# Nanobody mutations against a bacterial nuclear transport factor 2 family protein

The target was a bacterial protein of the nuclear transport factor 2 family.

Target sequence, possibly a single domain: MPQHNPREASQQLLDWNRRHLTAHGPLDEAAIAEVFASQFTVKANGRLHPANHRNYLEFLENFRRDIRQIDYDIHETVAEGDNAVLAITAHVTRLNADVDRFEAMLMLSFDQEGLVTLWHEVYVRS

Starting nanobody, numbered sequentially along the chain: QVQLQESGGGLVQAGGSLRLSCAASGSLEDFDIVGWYRQAPGKQREFVAISVFGYTSYAGSVKGRFTISRDNAKNTVYLQMNSLEPEDTAVYYCNVMTPSDSYWGQGTQVTVSA

Modelled complex:
């Protein structure tokens, strides 16, 4: 069976975030479906959320409301099977030009179509 | 499941102030986003204020006049509304959400007379 490349899929997801997670960027359920499976799990700092495209769209519309730009520095990627773990620094530029910085370990799991089934991050504000 | 109950609405003269409260049946710390929306008769529900991981954002029409806050010990979200105008007349709704869930209150009426 062909295996998707989780390193490439992870970079595609971060590019998706750069395009869509800004206040004025386009976003709809079809955009989410390009990178997320119909059902997936979001885990952040110990909180687990079983999500779908509709609920995630509602969440992201509010999450992105005050974001001008997101940038990532990827320090390391470790991949095995359908999983990738990224050590990253995220820079979130707000509409008022403030910049929030986060250090994170992000684990992504993918299905056989290369769609995200798990977004598991542990992060701190730095 | 979380139940939300708004209170503090009522009739107020233009220029006046009100504080809305939204009591949650569960811990507000479980929610990544808390917010306030409003709906005037015959109009769609519109965004008023949110707090996203503690970062607050406001609709342009209320910025500088309204303040969202929370008291985690009381599991309550507040909307302080100052310098009220007749155009602020609406039913105000509290909302809390995570990536998987969104919950709404029943609403509280705010009426601002000229």
């Amino acid at each position: 069976m062909p295996q998707h490349n989780p390193r490439e899929a992870s970079q595609q997801l971060l590019d998706w975030n750069r395009r869509h997670l800004t206040a004025h960027g386009p976003l709809d359920e079809a955009a989410i479906a390009e990178v997320f499976a119909s059902q997936f799990t979001v885990k952040a700092n110990g909180r687990l959320h079983p999500a779908n495209h509709r609920n995630y769209l509602e969440f992201l519309e509010n999450f992105r409301r005050d974001i001008r730009q997101i940038d990532y520095d990827i320090h390391e990627t470790v991949a095995e099977g359908d999983n990738a773990v990224l050590a990253i620094t995220a820079h979130v530029t707000r509409l008022n030009a403030d910049v929030d910085r986060f250090e994170a370990m992000l684990m992504l799991s993918f299905d056989q179509e290369g769609l995200v089934t798990l977004w598991h991050e542990v992060y701190v504000r730095s | 499941q979380v139940q939300l109950q708004e209170s503090g609405g009522g009739l107020v003269q233009a220029g006046g102030s009100l504080r809305l409260s939204c009591a949650a049946s569960g811990s507000l710390e479980d929610f990544d986003i808390v917010g306030w929306y409003r709906q005037a008769p015959g109009k769609q529900r519109e965004f008023v204020a949110i707090s996203v991981f503690g970062y607050t954002s406001y609709a342009g029409s209320v910025k500088g006049r309204f303040t969202i806050s929370r008291d985690n010990a009381k599991n309550t979200v507040y909307l302080q509304m100052n310098s009220l105008e007749p155009e602020d007349t609406a039913v105000y709704y509290c909302n809390v959400m995570t990536p998987s869930d969104s919950y709404w209150g029943q609403g509280t009426q705010v009426t601002v007379s000229a």

All structures and binding outcomes here were computed predictions, untested by experiment.

1. The mutant with Y to R at position 55 had enhanced predicted binding relative to the starting design. In CDR2, the tyrosine had rested against target D66 and R94. Arginine still touched R94 and formed salt bridges with target D66, D98 and D100. Attraction to these acids probably outweighed repulsion from nearby target R94 and R125. This mutant became the running best.

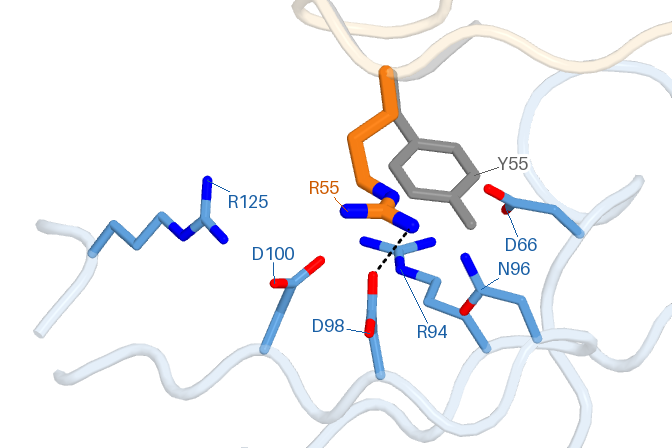
Y to R at position 55 near target D66, R94, D98 and D100, with the old side chain gray, the new one orange and target residues blue. These views use one predicted model apiece and draw its polar contacts as dashes; the discussion ignores those that don't recur across predictions.

2. When introduced into the running best, P to Y at position 99 impaired predicted binding. The CDR3 proline had nestled among target V42, H49, Y56 and F59. Tyrosine reached target A44 and hydrogen-bonded to E121 but left Y56, and binder D32 came away from target F59. The compact proline may have fitted this largely aromatic patch better, and it was retained.

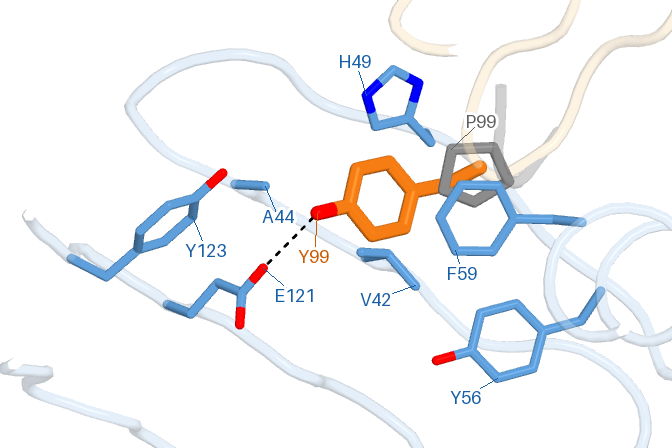
P to Y at position 99, with target V42, A44, H49, Y56, F59 and E121.

3. The variant with I to L at position 33 and T to A at position 98 was predicted to bind far less tightly than the running best. In CDR1, leucine kept isoleucine's contacts with target F59 and N62 but lost F63. In CDR3, alanine touched target H49 as threonine had. Both mutations removed beta-branching, which may have helped shape the loops, but their effects could not be separated. Neither was kept.

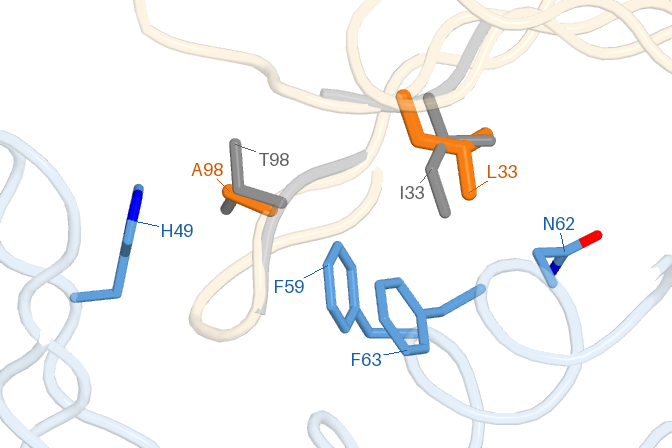
I to L at position 33 and T to A at position 98, with target H49, F59, N62 and F63.

4. For I to Q at position 33 with M to E at position 97, the model expected binding to fall sharply. Glutamine hydrogen-bonded to target N62 and the F59 backbone but gave up F63. The CDR3 methionine had lain along target E58, F59 and N62, whereas glutamate lost N62 and put a negative charge beside E58. Repulsion and the burial of polar groups probably cost more than the hydrogen bonds returned, and the pair was dropped.

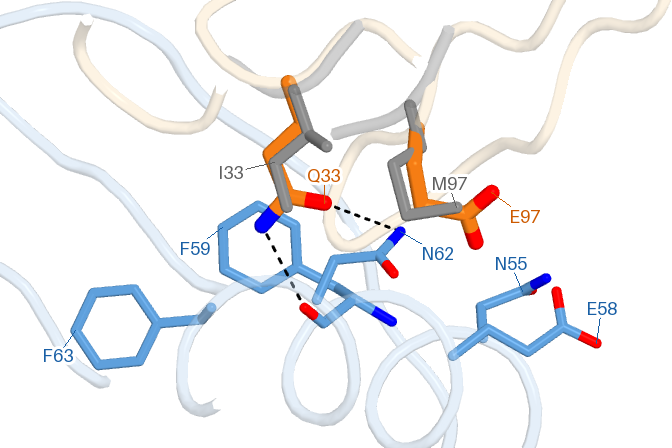
I to Q at position 33 and M to E at position 97, with target E58, F59, N62 and F63.

5. The predicted effect of F to I at position 31, T to I at position 98 and S to K at position 100 was strongly detrimental. Binder F31 had only grazed target R47, while binder T98 and S100 had both met target H49. The variant could not be placed reliably on the target, so no new contacts could explain the loss. It was discarded.

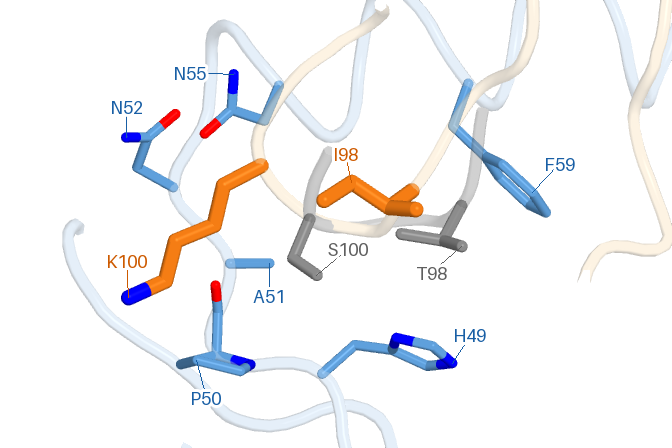
T to I at position 98 and S to K at position 100, overlaid on the earlier design's pose near target H49, P50 and N55.

6. With D to E at position 32 and S to L at position 102, predicted binding weakened. The CDR1 aspartate had formed a salt bridge with target R47 and touched F59. The longer glutamate instead hydrogen-bonded to target H49, while binder D30 took up a bridge to R47. Binder position 102 only brushed target E58 before and after. The acid's reach may have mattered as well as its charge, though that mutation was not tested alone. Both were set aside.

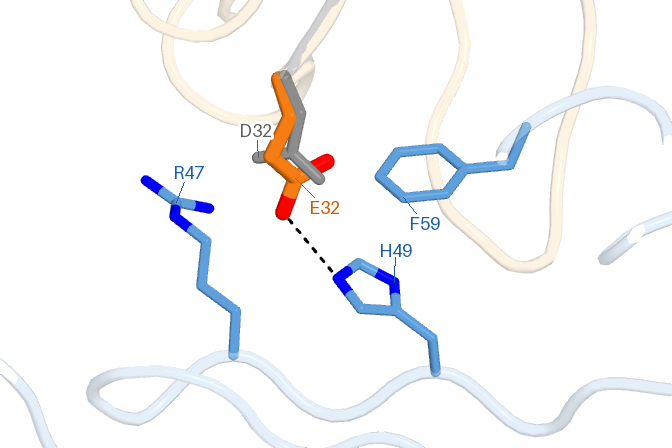
D to E at position 32, with target R47, H49 and F59.

7. The mutant with F to Q at position 31, S to K at position 57 and P to F at position 99 had greatly diminished predicted binding. Binder positions 31 and 57 had been peripheral; glutamine gained a hydrogen bond to target Y123, while lysine stayed at the margin. Phenylalanine, like tyrosine before it, reached target A44 and lost Y56. Binder D32 and F53 also lost target F59, and binder V52 lost target F63. A bulky ring at position 99 may have disturbed the surrounding fit, but no single cause was isolated. The running best stood.

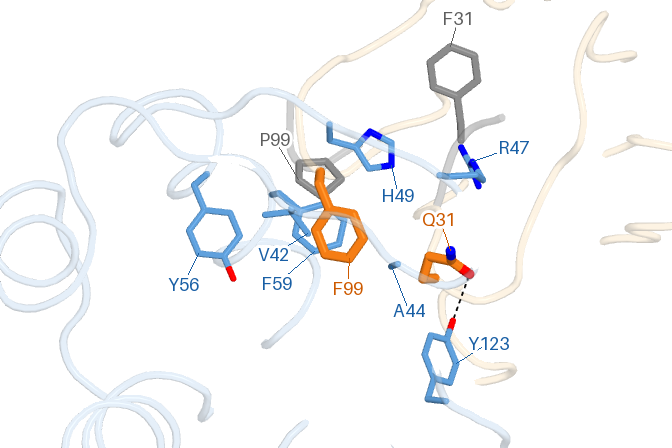
P to F at position 99 and F to Q at position 31, with target A44, H49, Y56, F59 and Y123.

8. When introduced together, F to E at position 53 and P to I at position 99 had little effect on predicted binding. In CDR2, glutamate traded phenylalanine's contacts with target F59 and F63 for a hydrogen bond to Y123. Isoleucine kept all of proline's partners, including target Y56. This suggested that the ring at position 53 was dispensable, but neither mutation was carried forward.

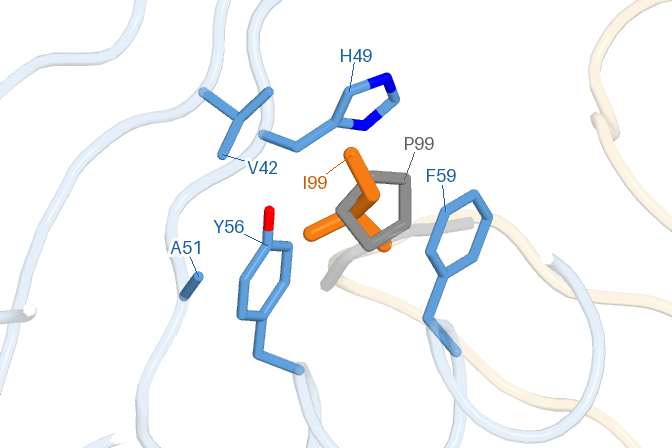
P to I at position 99, with target V42, H49, Y56 and F59.

9. Taken alone, I to W at position 33 gave a variant expected to bind far less tightly than the running best. Tryptophan kept target N62 but lost F59 and F63, and binder I50 came away from target N62 and R65. The large indole was probably too bulky for the space against this helix, so isoleucine stayed.

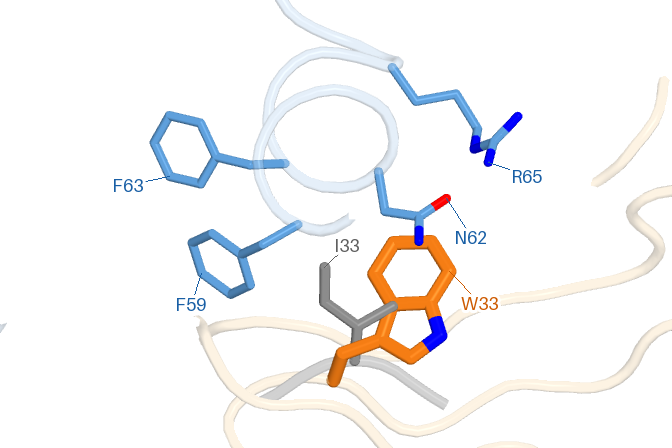
I to W at position 33, with target F59, N62, F63 and R65.

10. For D to K at position 32 with P to Q at position 99, the model expected binding to fall steeply. No dependable arrangement of the complex emerged. Judging from the old contacts, lysine could have turned the salt bridge with target R47 into a repulsion, while glutamine would have brought a polar group to the patch around target V42 and F59. The pair was rejected.

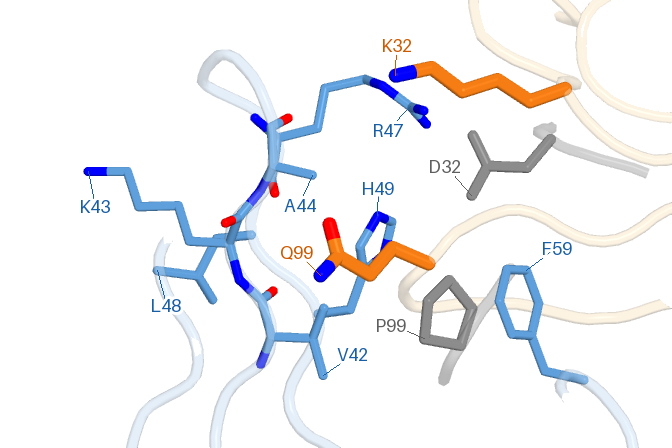
D to K at position 32 and P to Q at position 99, overlaid on the earlier design's pose near target V42, R47, H49 and F59.

11. The effect of M to Q at position 97 and S to Y at position 100 on modelled binding was severely detrimental. Glutamine hydrogen-bonded to target N62 but lost methionine's contacts with E58 and F59. Tyrosine kept target P50 and gained a backbone hydrogen bond with N55, but left H49. Lost packing at either CDR3 position could have been responsible, and neither mutation was kept.

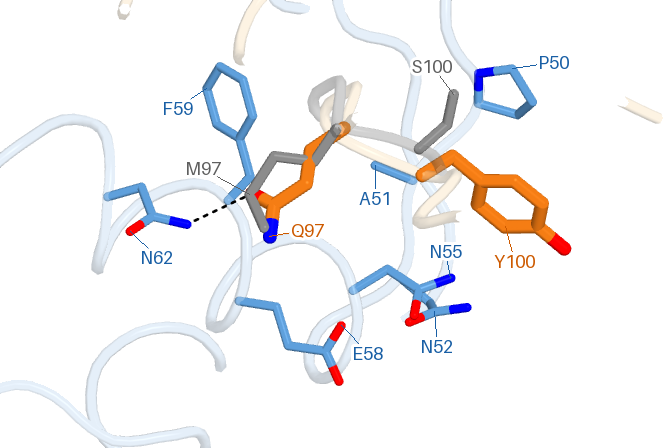
M to Q at position 97 and S to Y at position 100, with target P50, N55, E58, F59 and N62.

12. With F to Y at position 31 and F to G at position 53, predicted binding improved. Tyrosine only skimmed target R47, as phenylalanine had. Glycine gave up target F59 and F63, and binder V52 also slipped off F63. The contacts did not explain the gain, although glycine may have eased the CDR2 turn. Both mutations entered the running best.

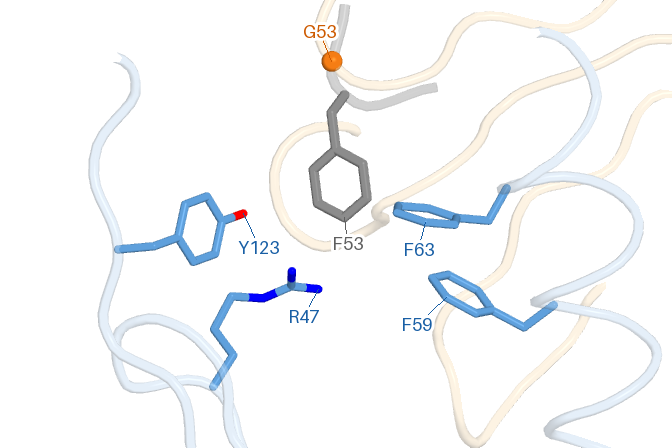
F to G at position 53, with target R47, F59, F63 and Y123.

13. In the mutant with V to I at position 52 and P to I at position 99, predicted binding was preserved. The longer side chain at CDR2 position 52 settled against target F63, which valine had scarcely reached, and binder I99 again matched proline's contacts. With no clear net benefit, the running best was unchanged.

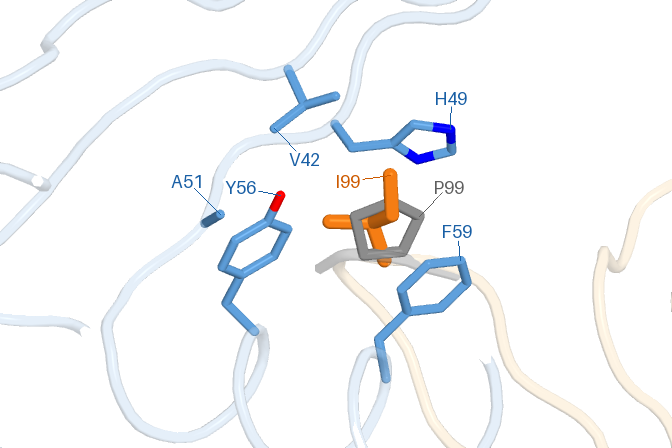
P to I at position 99 beside target V42, H49, Y56 and F59.

14. When introduced together, D to V at position 32, P to D at position 99 and S to I at position 100 greatly impaired predicted binding. The nanobody shifted on the target. Valine made no lasting contact, and binder D99 took over the salt bridge to target R47 while abandoning V42, Y56 and F59. Binder I100 moved onto target V42 and Y56, apparently a poor substitute for the earlier arrangement. The variant was dropped.

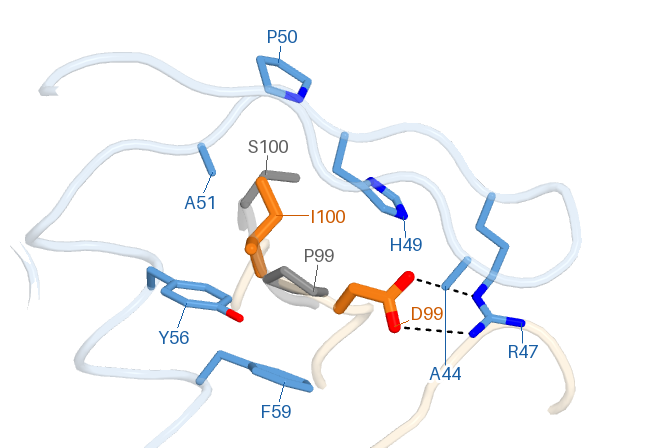
P to D at position 99 and S to I at position 100, with target R47, H49, Y56 and F59.

15. The variant with S to N at position 57 and P to I at position 99 was predicted to bind less tightly than the running best. In CDR2, asparagine made only glancing contact with target R65 and D66, as serine had, and isoleucine kept proline's partners. The contacts offered no reason for the decline, and neither mutation was retained.

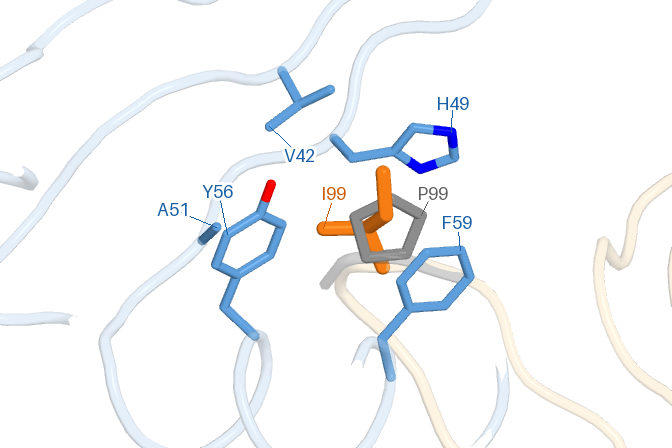
P to I at position 99 among target V42, H49, A51, Y56 and F59.

16. For Y to L at position 31 with R to S at position 55, the model expected binding to fall. Leucine gained contacts with target F63, F102 and Y123, but serine offered target D66 only a hydrogen bond in place of a salt bridge. Hydrogen bonds from binder D30 to target R47 and from binder Y37 to target N62 also disappeared. In light of trial 1, losing arginine probably contributed. The running best stood.

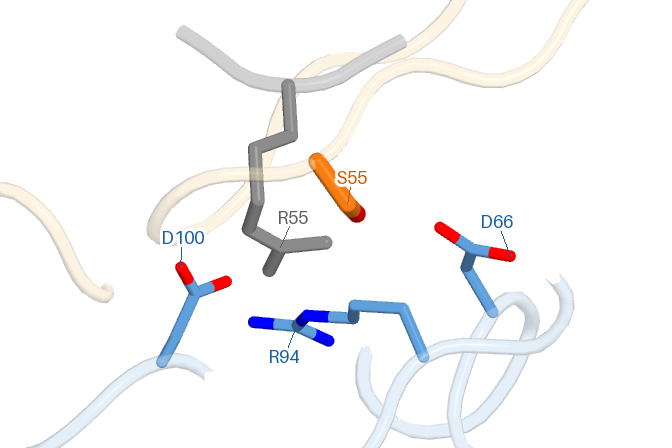
R to S at position 55, with target D66, R94 and D100.

17. The predicted effect of I to Q at position 50, V to I at position 52 and S to N at position 57 was favorable. Glutamine stayed against target R65 and replaced packing against N62 with a hydrogen bond to its backbone. Binder I52 reached target F63, and binder N57 now hydrogen-bonded to target D66. Neither I52 nor N57 had brought a gain alongside I99, so the improvement may have come from Q50 or from the CDR2 mutations acting together. All three were kept.

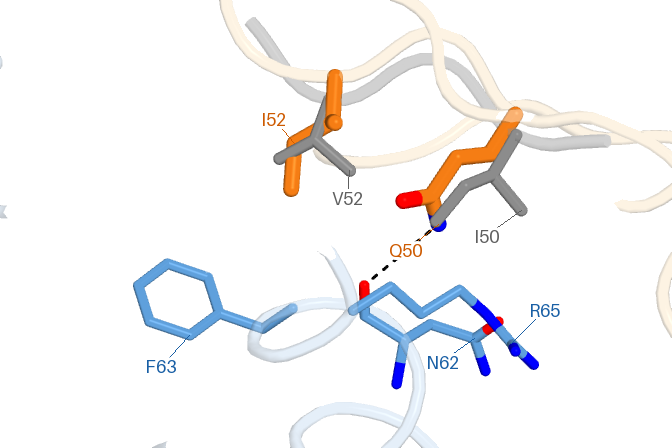
I to Q at position 50 and V to I at position 52, with target N62, F63 and R65.

The overall best design came from trial 17 and carried Y31, Q50, I52, G53, R55 and N57. Its interface was modelled with confidence, and its predicted binding was far better than that of the starting nanobody.

Final sequence: QVQLQESGGGLVQAGGSLRLSCAASGSLEDYDIVGWYRQAPGKQREFVAQSIGGRTNYAGSVKGRFTISRDNAKNTVYLQMNSLEPEDTAVYYCNVMTPSDSYWGQGTQVTVSA

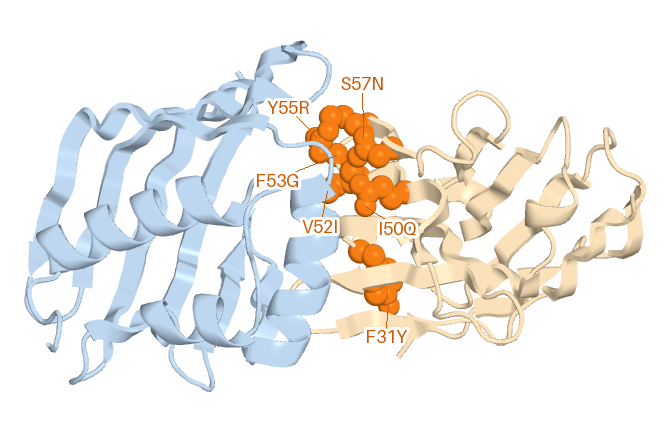
The final complex, with the target pale blue, the binder pale orange and side chains that differ from the start as orange spheres.

Overall, the predictions favored moderately sized nonpolar side chains at the center of the interface: binder I33 and M97 against the target helix around F59, and P99 among target V42, H49, Y56 and F59. Isoleucine appeared tolerable at position 99 but never featured in a gain. Around this center they favored complementary charges, with binder D32 facing target R47 and binder R55 facing target D66. In CDR2, the preferred combination had hydrogen-bonding amides at positions 50 and 57 and isoleucine at 52, with no need for a ring at 53. The predictions disfavored tryptophan at binder position 33 and aromatic rings at 99. On evidence from combined mutations only, they also disfavored replacing D32 or putting polar side chains at 33, 97 or 99, even when these made new hydrogen bonds or salt bridges.